# An antibody Fv against an acidic loop of glycine dehydrogenase

One aspartate stands out at this site on glycine dehydrogenase from Enterobacterales. It sits in a loop, ringed by hydroxyl groups, lysines and a tryptophan from the starting antibody's heavy variable domain (VH). Nearby, the light variable domain (VL) meets a run of glutamates. The structures here are computed, and every effect on binding reflects a calculated assessment of the interface rather than a measurement.

Target sequence: MNNSAVQKPVSDAEIDALAEQVKKQIDQLFAAEAIHANAVQQQMLASHVRAMALRSLTGEPLPEVEAELFEDISPESMRLAQQVVDLFGNLPREETWLLSVHFEVAKSN

Starting Fv: VH: QVQLVQSGAEVKKPGASVKVSCKASGYTFQAAKINWVRQAPGQGLEWMGWISPITGKTDYAQKVQGRVTMTADTSTSTAYMDLRSLRSDDTAVYYCARFDYLQPRTPFAVWGQGTTVTVSS VL: DIVMTQTPLSLSVTPGQPASISCKSSQSLNDGSGFIPLYWYLQKPGQPPQLLIYEASNRFSGVPDRFSGSGSGTDFTLKISRVEAEDVGIYYCMQTRKRPYTFGQGTKVEIK

Here is the predicted structure of the unmutated complex.
């Protein structure tokens, strides 16, 4: 039985703060790996990271997805994405799959 | 709005090749695999394979393996399907369809309008 | 390959009456995770296919609530509670559990 409890109150400020913190870590990681995301890719990545922060802070689940779709994503993008997902401490492996797409797209510049 | 716009109809003789284009707009082209699906007259849908524009990887259905090449040009946001050594049973409407890595729950929510390829002597 | 078998292959329906389409897969589409990669598409005359139902039972955006999907394992059903003229076309189920992705043979729905 799940608790069915009302989501704990989490402010937009808390979500934004966590998202910004993680995005800074991604920026450092990209610099270290010589990955150069363009402005559109940065906007999409920032939006995605905010959604991750929301899920991390509220416990809202990520819908299930099939691993087969992501089979062709490079091991390097998966590894880098896992490092970032681990910063949250409480997100499922499927978050790594989704984030890795953003990293793969940025690497292809 | 997301769109896939395909090249026009083709008439070919057996043994020739055809190259169908699929131009994407309204989304990040690299973030989705482009799948090719064909439909022979009065028949059902048959998956032919996919191309991933960001990884360059392809996978082809066994029936067309060795005769098909799928490519993508990220600079023009266009995917291509090249089918060689055409036979009369390759006569079909060829569709491109999107399977977006970032919308993984809804495969083939977006299709091109279709390209009719007729193979006859 | 996973073979998808649809029945019936053709339906002729009086407007306002229900329709039901069966799709059976040759292998289970479940993997124990609760995820079911089973989809329904409608191809209206002269058009490309359009997505109706994803993950066996979820209506895609803009799809009327007279459409419903159900099933798991190997047995899936699409129901139209009251068929309307705009529902005419060929209905396909499709799976993405394993490549090659495969479609059912199609079920043609007509108004009589």
């Amino acid at each position: 039985m799940n608790n069915s409890a009302v989501q704990k109150p989490v402010s937009d400020a808390e979500i934004d703060a966590l998202a910004e913190q993680v995005k800074k870590q991604i920026d450092q990681l990209f610099a270290a790996e010589a990955i150069h995301a363009n402005a559109v890719q940065q906007q999409m990545l920032a939006s995605h990271v905010r959604a991750m922060a929301l899920r991390s802070l509220t416990g809202e689940p990520l819908p299930e997805v099939e691993a087969e779709l992501f089979e062709d994503i490079s091991p390097e993008s998966m590894r880098l994405a896992q490092q970032v997902v681990d910063l949250f401490g409480n997100l499922p492996r499927e978050e790594t799959w989704l984030l890795s797409v953003h990293f793969e797209v940025a690497k292809s510049n | 709005q997301v769109q896939l716009v395909q090249s026009g109809a083709e008439v070919k003789k057996p043994g020739a090749s055809v190259k169908v284009s699929c131009k994407a707009s309204g989304y990040t082209f690299q973030a989705a695999k482009i799948n090719w699906v064909r439909q022979a007259p009065g028949q059902g849908l048959e998956w032919m394979g996919w191309i991933s524009p960001i990884t360059g990887k392809t996978d082809y259905a066994q029936k067309v393996q060795g005769r098909v090449t799928m490519t993508a040009d990220t600079s023009t946001s266009t995917a291509y399907m090249d089918l060689r050594s055409l036979r009369s049973d390759d006569t079909a409407v060829y569709y491109c369809a999107r399977f977006d890595y970032l919308q993984p729950r809804t495969p083939f929510a977006v299709w091109g309008q279709g390209t009719t390829v007729t193979v006859s002597s | 390959d996973i073979v998808m078998t649809q029945t019936p292959l053709s339906l002729s329906v009086t407007p306002g009456q229900p329709a039901s389409i069966s799709c059976k897969s040759s292998q289970s589409l479940n993997d124990g995770s609760g995820f079911i990669p089973l989809y329904w598409y409608l191809q209206k005359p002269g058009q490309p296919p359009q997505l109706l139902i994803y993950e066996a039972s979820n209506r895609f955006s803009g799809v009327p609530d007279r459409f419903s999907g159900s099933g798991s394992g190997t047995d899936f059903t699409l129901k139209i509670s009251r068929v309307e003229a705009e529902d005419v076309g060929i209905y396909y189920c499709m799976q993405t559990r394993k490549r090659p992705y495969t479609f059912g043979q199609g079920t043609k729905v007509e108004i009589k």

Numbering is sequential along each chain, and antibody residues carry a VH or VL label. The aspartate is target D72, the glutamates are E64, E66, E68 and E71, and an adjacent target helix presents V101 and V105. Each step is compared with the working design, the best one up to that point.

## The loops around target V65

Step 1 makes VH P104→T in CDR-H3, and predicted binding is far weaker. The proline rests against target V65, F70 and L98, whereas with threonine the complex cannot be modelled reliably. There are no new contacts to interpret, but proline probably both restrains the loop and suits this nonpolar patch. It stays.

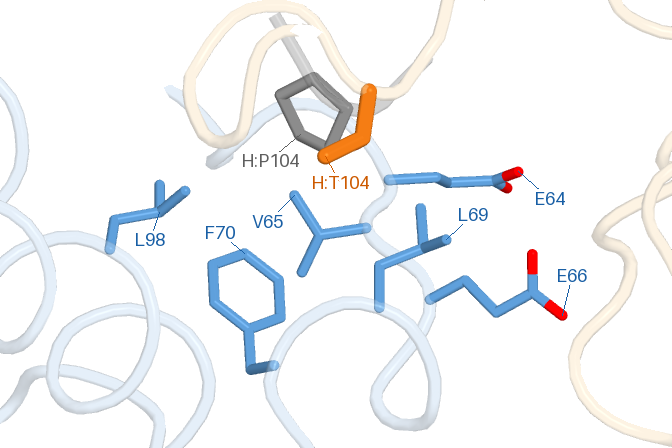
VH P104→T is shown with target E64, V65, E66, L69, F70 and L98, with the old side chain gray, the new one orange and the target residues blue. These views use one predicted model apiece and draw its polar contacts as dashes; the text follows the consensus of the predictions, so the two can differ.

Step 2, VL F35→L in CDR-L1, scores about level with the working design. Leucine keeps the backbone hydrogen bond to target E64 and the contacts with V65 and E66, giving up only the packing against E64. An aromatic ring seems unnecessary here, but the change is not adopted at this step.

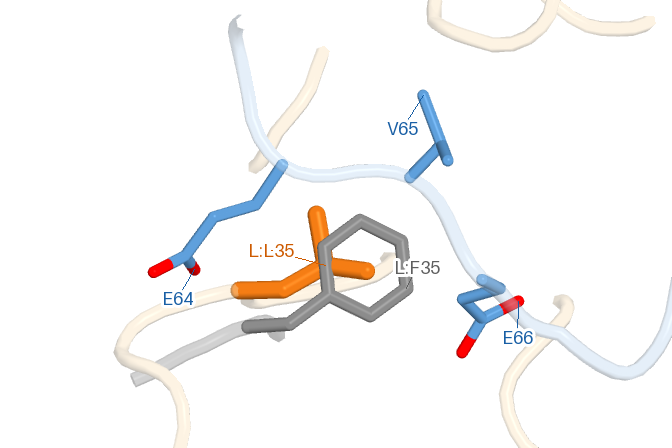
VL F35→L is shown beside target E64, V65 and E66.

Step 3 combines VH W50→Q + VH R105→Y + VL S33→K and is predicted to bind worse. In CDR-H2, glutamine loses the tryptophan's contact with target D72. In CDR-H3, tyrosine keeps the arginine's contact with target P63, hydrogen-bonds to its backbone and reaches V65. The CDR-L1 lysine lies against target E64, which serine only grazes, but also approaches the like charge of target R93.

Elsewhere, VH K33 shifts its salt bridge from target D72 to E71, and VH I54 and VH T55 lose contact with target V105 and E104, respectively. Disruption around D72 and charge repulsion are both plausible costs, though the step cannot separate them. All three changes are dropped.

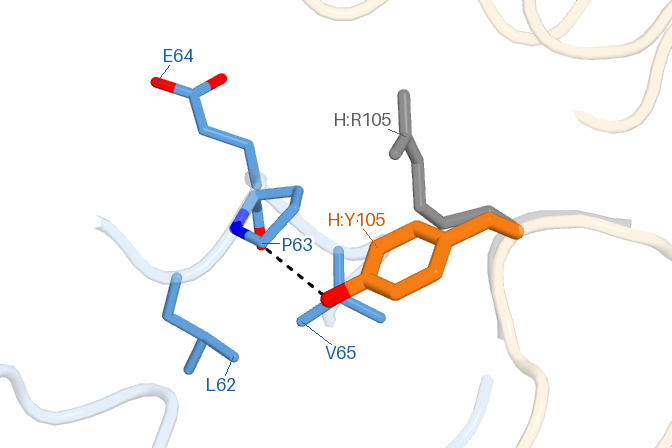
VH R105→Y is shown with target L62, P63, E64 and V65.

## The surroundings of target D72

In step 4, VH I54→M in CDR-H2 leaves predicted binding essentially unchanged. Isoleucine touches target E104 and V105. Methionine extends this to I73 and V101, while VH K57 gains a hydrogen bond to the target D72 backbone. The extra contacts bring no evident benefit, perhaps because ordering a flexible methionine has a cost, and isoleucine remains.

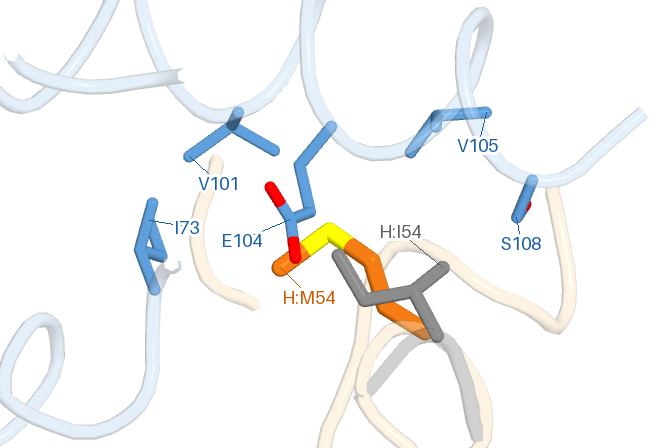
VH I54→M is shown among target I73, V101, E104, V105 and S108.

Step 5, VH Y101→F in CDR-H3, scores far below the working design. The tyrosine nestles among target L69, F70, D72, I73 and V101 and hydrogen-bonds to D72. Phenylalanine lacks only the hydroxyl, yet it yields no trustworthy bound arrangement. This suggests that the bond to D72 anchors the ring among its nonpolar neighbours. Tyrosine is retained.

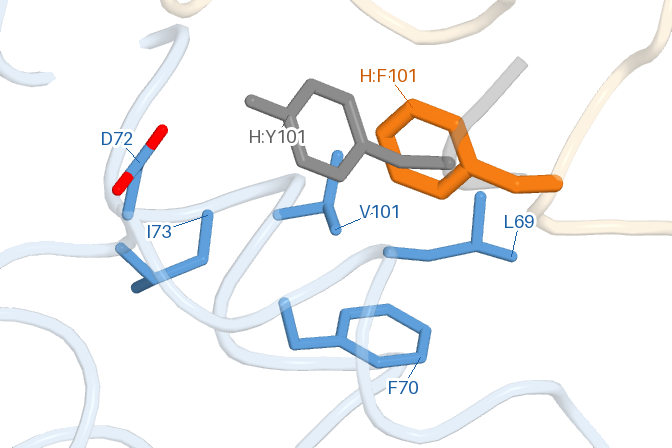
VH Y101→F is shown with target L69, F70, D72, I73 and V101.

With VH W50→Q + VL Y101→Q in step 6, predicted binding is much weaker. The tryptophan lies against target D72, and the CDR-L3 tyrosine touches and hydrogen-bonds to target E68. Neither glutamine holds a lasting contact. VH T55 also loses its bond to target D72 and its contact with E104, and VH P104 parts from target F70. Both acidic sites appear to suffer, but the share due to each change is unknown, and neither is kept.

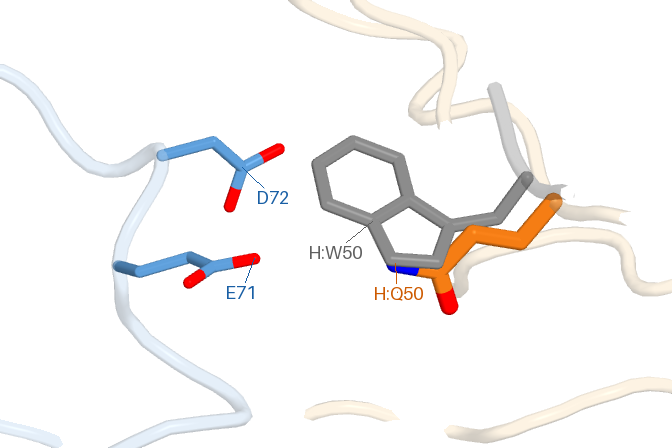
VH W50→Q is shown near target E71 and D72.

## The residues facing target E68

Step 7 tries VL Y101→T alone, which is predicted to impair binding. Threonine has a hydroxyl but is presumably too short to reach target E68, and the tyrosine's contacts there vanish. VL R99 also loses its packing and salt bridge with E68, and VH P104 again leaves target F70. The tyrosine seems to support its neighbours as well as bind the glutamate, and it stays.

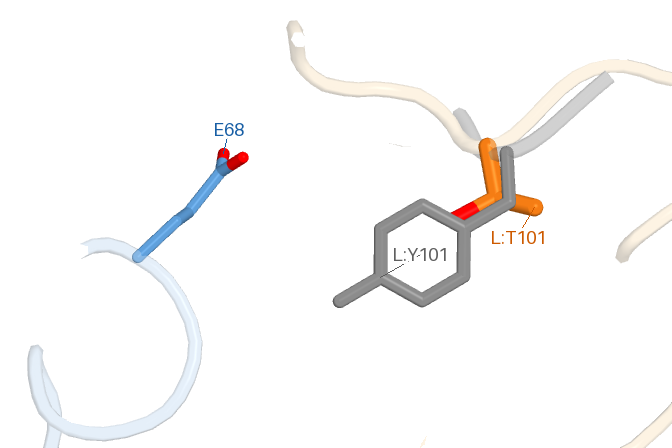
VL Y101→T is shown with target E68.

Step 8 tries VH F99→R in CDR-H3, which is predicted to improve binding. Phenylalanine touches only target L69. Arginine preserves that contact and adds a salt bridge to E68, although VH P104 loses target F70. The likely advantage is that arginine offers an aliphatic stem to the leucine and a positive tip to the acid beside it. The change enters the working design.

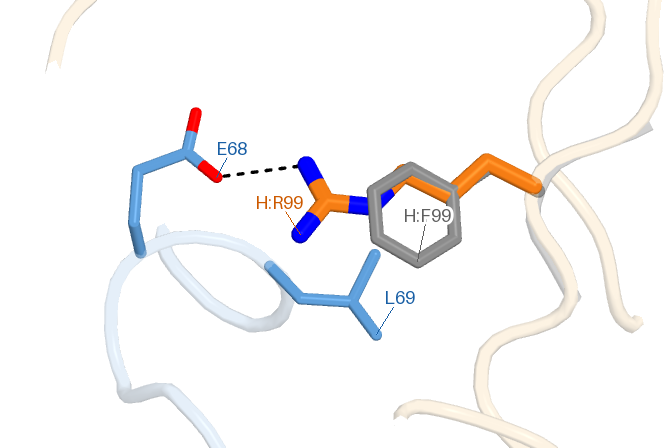
VH F99→R is shown beside target E68 and L69.

## CDR-H1 and the target helix

With VH Q30→L in step 9, predicted binding is stronger. In the working design this CDR-H1 glutamine only brushes target V105, whereas leucine settles against it. VH T55 also gains contact with target I73. A nonpolar side chain is plausibly the better partner for a valine, and leucine is carried forward.

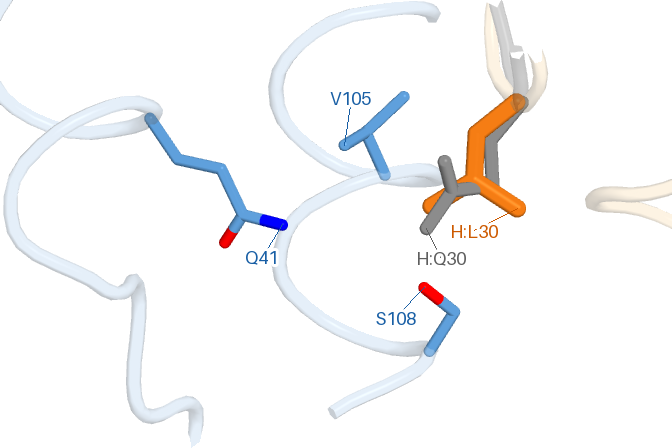
VH Q30→L is shown with target Q41, V105 and S108.

## The light-chain edge

Step 10, VL K98→Q in CDR-L3, makes no appreciable difference to predicted binding. Neither side chain engages the target consistently, so this charge is probably too remote from the acidic surface to matter. The working design keeps lysine.

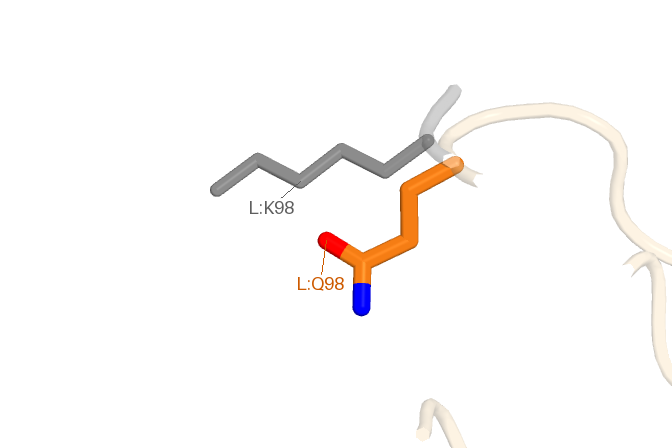
VL K98→Q is shown with no target residue close enough to be drawn.

Next door, VL R97→K in step 11 scores about the same as the working design. The arginine forms a salt bridge with target E66 in the starting complex, but by now it only skims that residue, as does lysine. Exchanging one marginal positive group for another apparently changes little, and arginine remains.

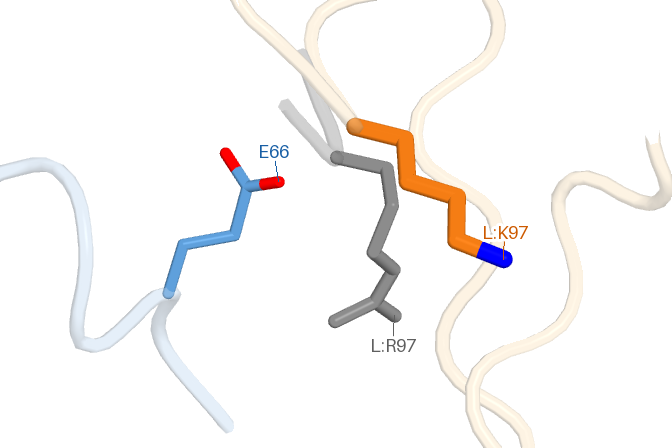
VL R97→K is shown near target E66.

Step 12 pairs VL D31→Q + VL G34→S in CDR-L1, and the result is predicted to bind better. Serine makes a hydrogen bond to target E64 where glycine has no stable contact. Neither residue at VL 31 holds onto the target, though removing a negative charge near an acidic surface could ease repulsion. Either change may contribute, and both are kept.

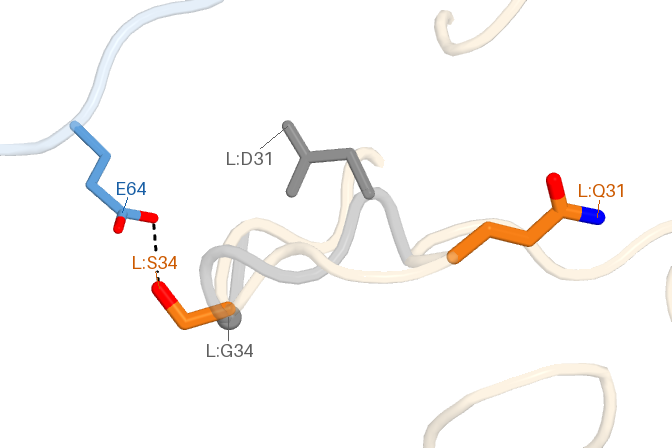
VL D31→Q + VL G34→S is shown with target E64.

## Both flanks of the site

Step 13, VH A31→V + VL F35→L + VL K98→Q, scores above the working design. In CDR-H1, alanine lightly touches target V101, and valine grazes V105 as well. VL L35 keeps the phenylalanine's backbone bond to target E64 and its contacts with E64 and E66, and adds V65. VL Q98, like the lysine, makes no lasting contact. Meanwhile VL S33 gains hydrogen bonding to target E64, and VH Y27 trades target V105 for V40.

Both VL changes are neutral alone in earlier designs, which might point to the valine. However, it is never tested alone and the surrounding loops have changed, so the credit stays with the combination. All three go forward.

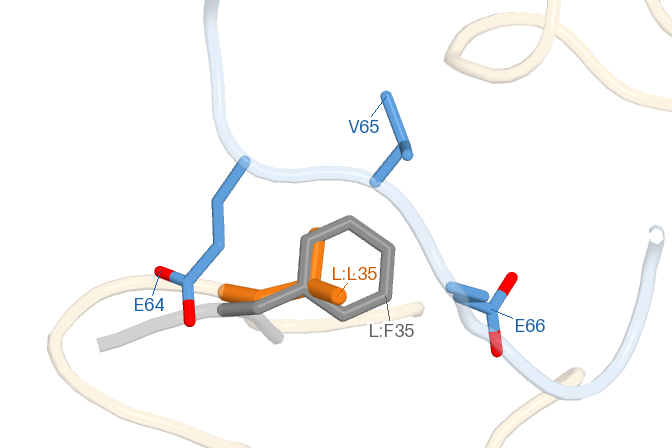
VL F35→L is shown against target E64, V65 and E66.

Step 14 brings VH L30→S + VH P104→L + VL G32→R and is predicted to bind far worse. Serine gives up the leucine's contact with target V105. VH L104 keeps the proline's contact with target V65 and adds L98, while the CDR-L1 arginine loses even the glycine's slight touch on target E64. VL Y39 gains a hydrogen bond to target E66, but VH Y27 loses target V40 and Q41, and VH T55 loses target I73.

Steps 1 and 9 make the loss of the proline and of VH L30 reasonable suspects, although neither is isolated here. The set is discarded.

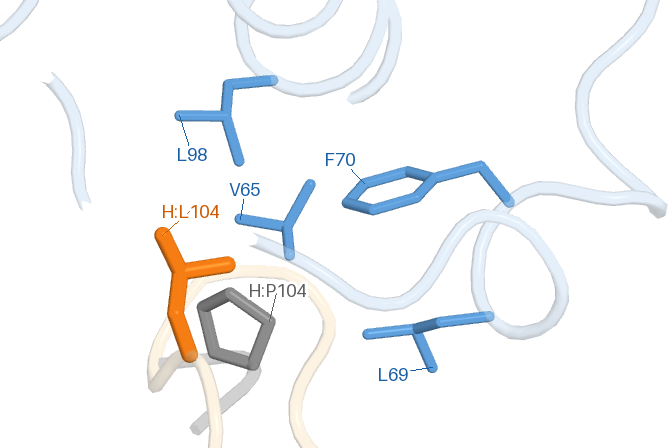
VH P104→L is shown with target V65, L69, F70 and L98.

## CDR-L2 and CDR-H2

In step 15, VL E55→D in CDR-L2 leaves predicted binding much as it is. Glutamate only just reaches target E64, and the shorter aspartate has no persistent contact. With the charge conserved at a peripheral position, there is probably little to gain or lose. Glutamate stays.

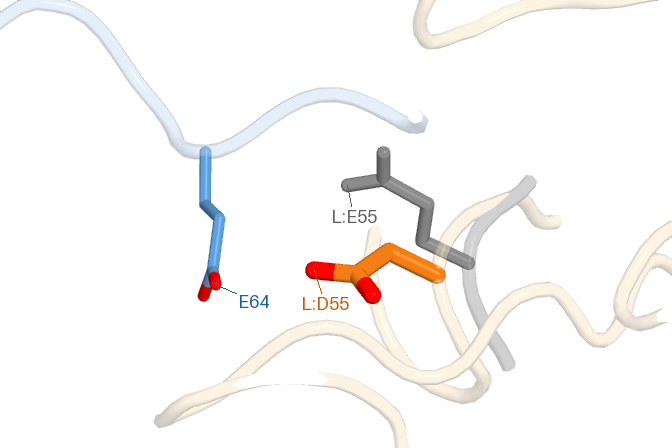
VL E55→D is shown near target E64.

Step 16, VH T55→K + VL R97→N, scores below the working design. The CDR-H2 threonine hydrogen-bonds to target D72 and fits against D72, I73 and E104, whereas lysine merely brushes S74 and E104. In CDR-L3, asparagine loses the arginine's faint contact with target E66. VL Y39 gains a hydrogen bond to E66, but VH Y27, VH W50 and VL P37 lose target Q41, D72 and E66, respectively.

A long cationic side chain may be a poor substitute for a well-placed hydroxyl, even beside acids, though the paired change leaves the cause uncertain. Neither is adopted.

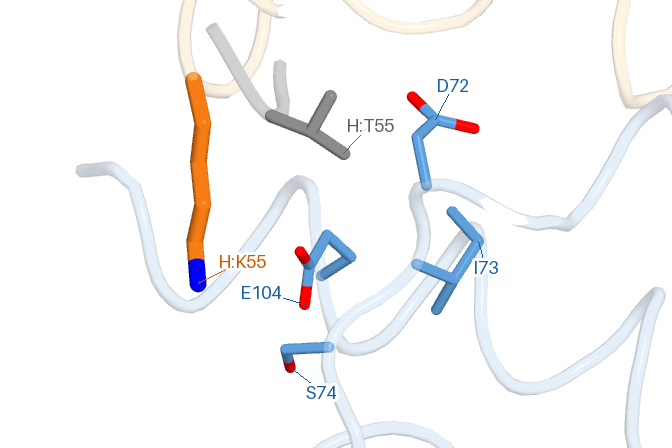
VH T55→K is shown with target D72, I73, S74 and E104.

## The whole interface

The best design is the one from step 13. It carries VH Q30→L + VH A31→V + VH F99→R + VL D31→Q + VL G34→S + VL F35→L + VL K98→Q. Its predicted binding is far stronger than that of the starting Fv, and its interface is modelled with confidence.

Final Fv: VH: QVQLVQSGAEVKKPGASVKVSCKASGYTFLVAKINWVRQAPGQGLEWMGWISPITGKTDYAQKVQGRVTMTADTSTSTAYMDLRSLRSDDTAVYYCARRDYLQPRTPFAVWGQGTTVTVSS VL: DIVMTQTPLSLSVTPGQPASISCKSSQSLNQGSSLIPLYWYLQKPGQPPQLLIYEASNRFSGVPDRFSGSGSGTDFTLKISRVEAEDVGIYYCMQTRQRPYTFGQGTKVEIK

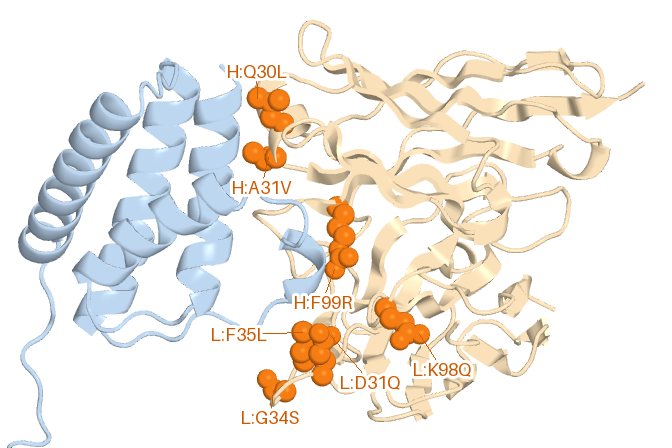
The whole final complex is shown with the target pale blue, the binder pale orange and the side chains that differ from the start as orange spheres.

The predictions favor a binder that surrounds target D72 with well-placed hydroxyls. The clearest case is VH Y101, whose ring also fills a nonpolar patch. VH S52 and VH T55 supply further hydrogen bonds, VH K33 a salt bridge and VH W50 an aromatic wall. Over target V65, they favor keeping proline at VH 104.

Along the glutamates, the preference is for donors and positive charges that actually reach their partners. VH R99 bridges target E66 and E68 while touching L69, VL R99 pairs with target E68 and E71, and VL Y101 hydrogen-bonds to E68. Small serines at VL 33 and 34 meet target E64, and either leucine or phenylalanine serves at VL 35. The helical face suits nonpolar side chains, with VH L30 and VH I54 on target V105 and VH L102 on target V101 and H102.

The predictions argue against removing the VH Y101 hydroxyl, shortening VL Y101 or replacing VH P104. They also caution against replacing VH W50 or VH T55, though that evidence comes only from combined changes. Conservative swaps at the rim do little, and added contacts do not by themselves mean stronger predicted binding.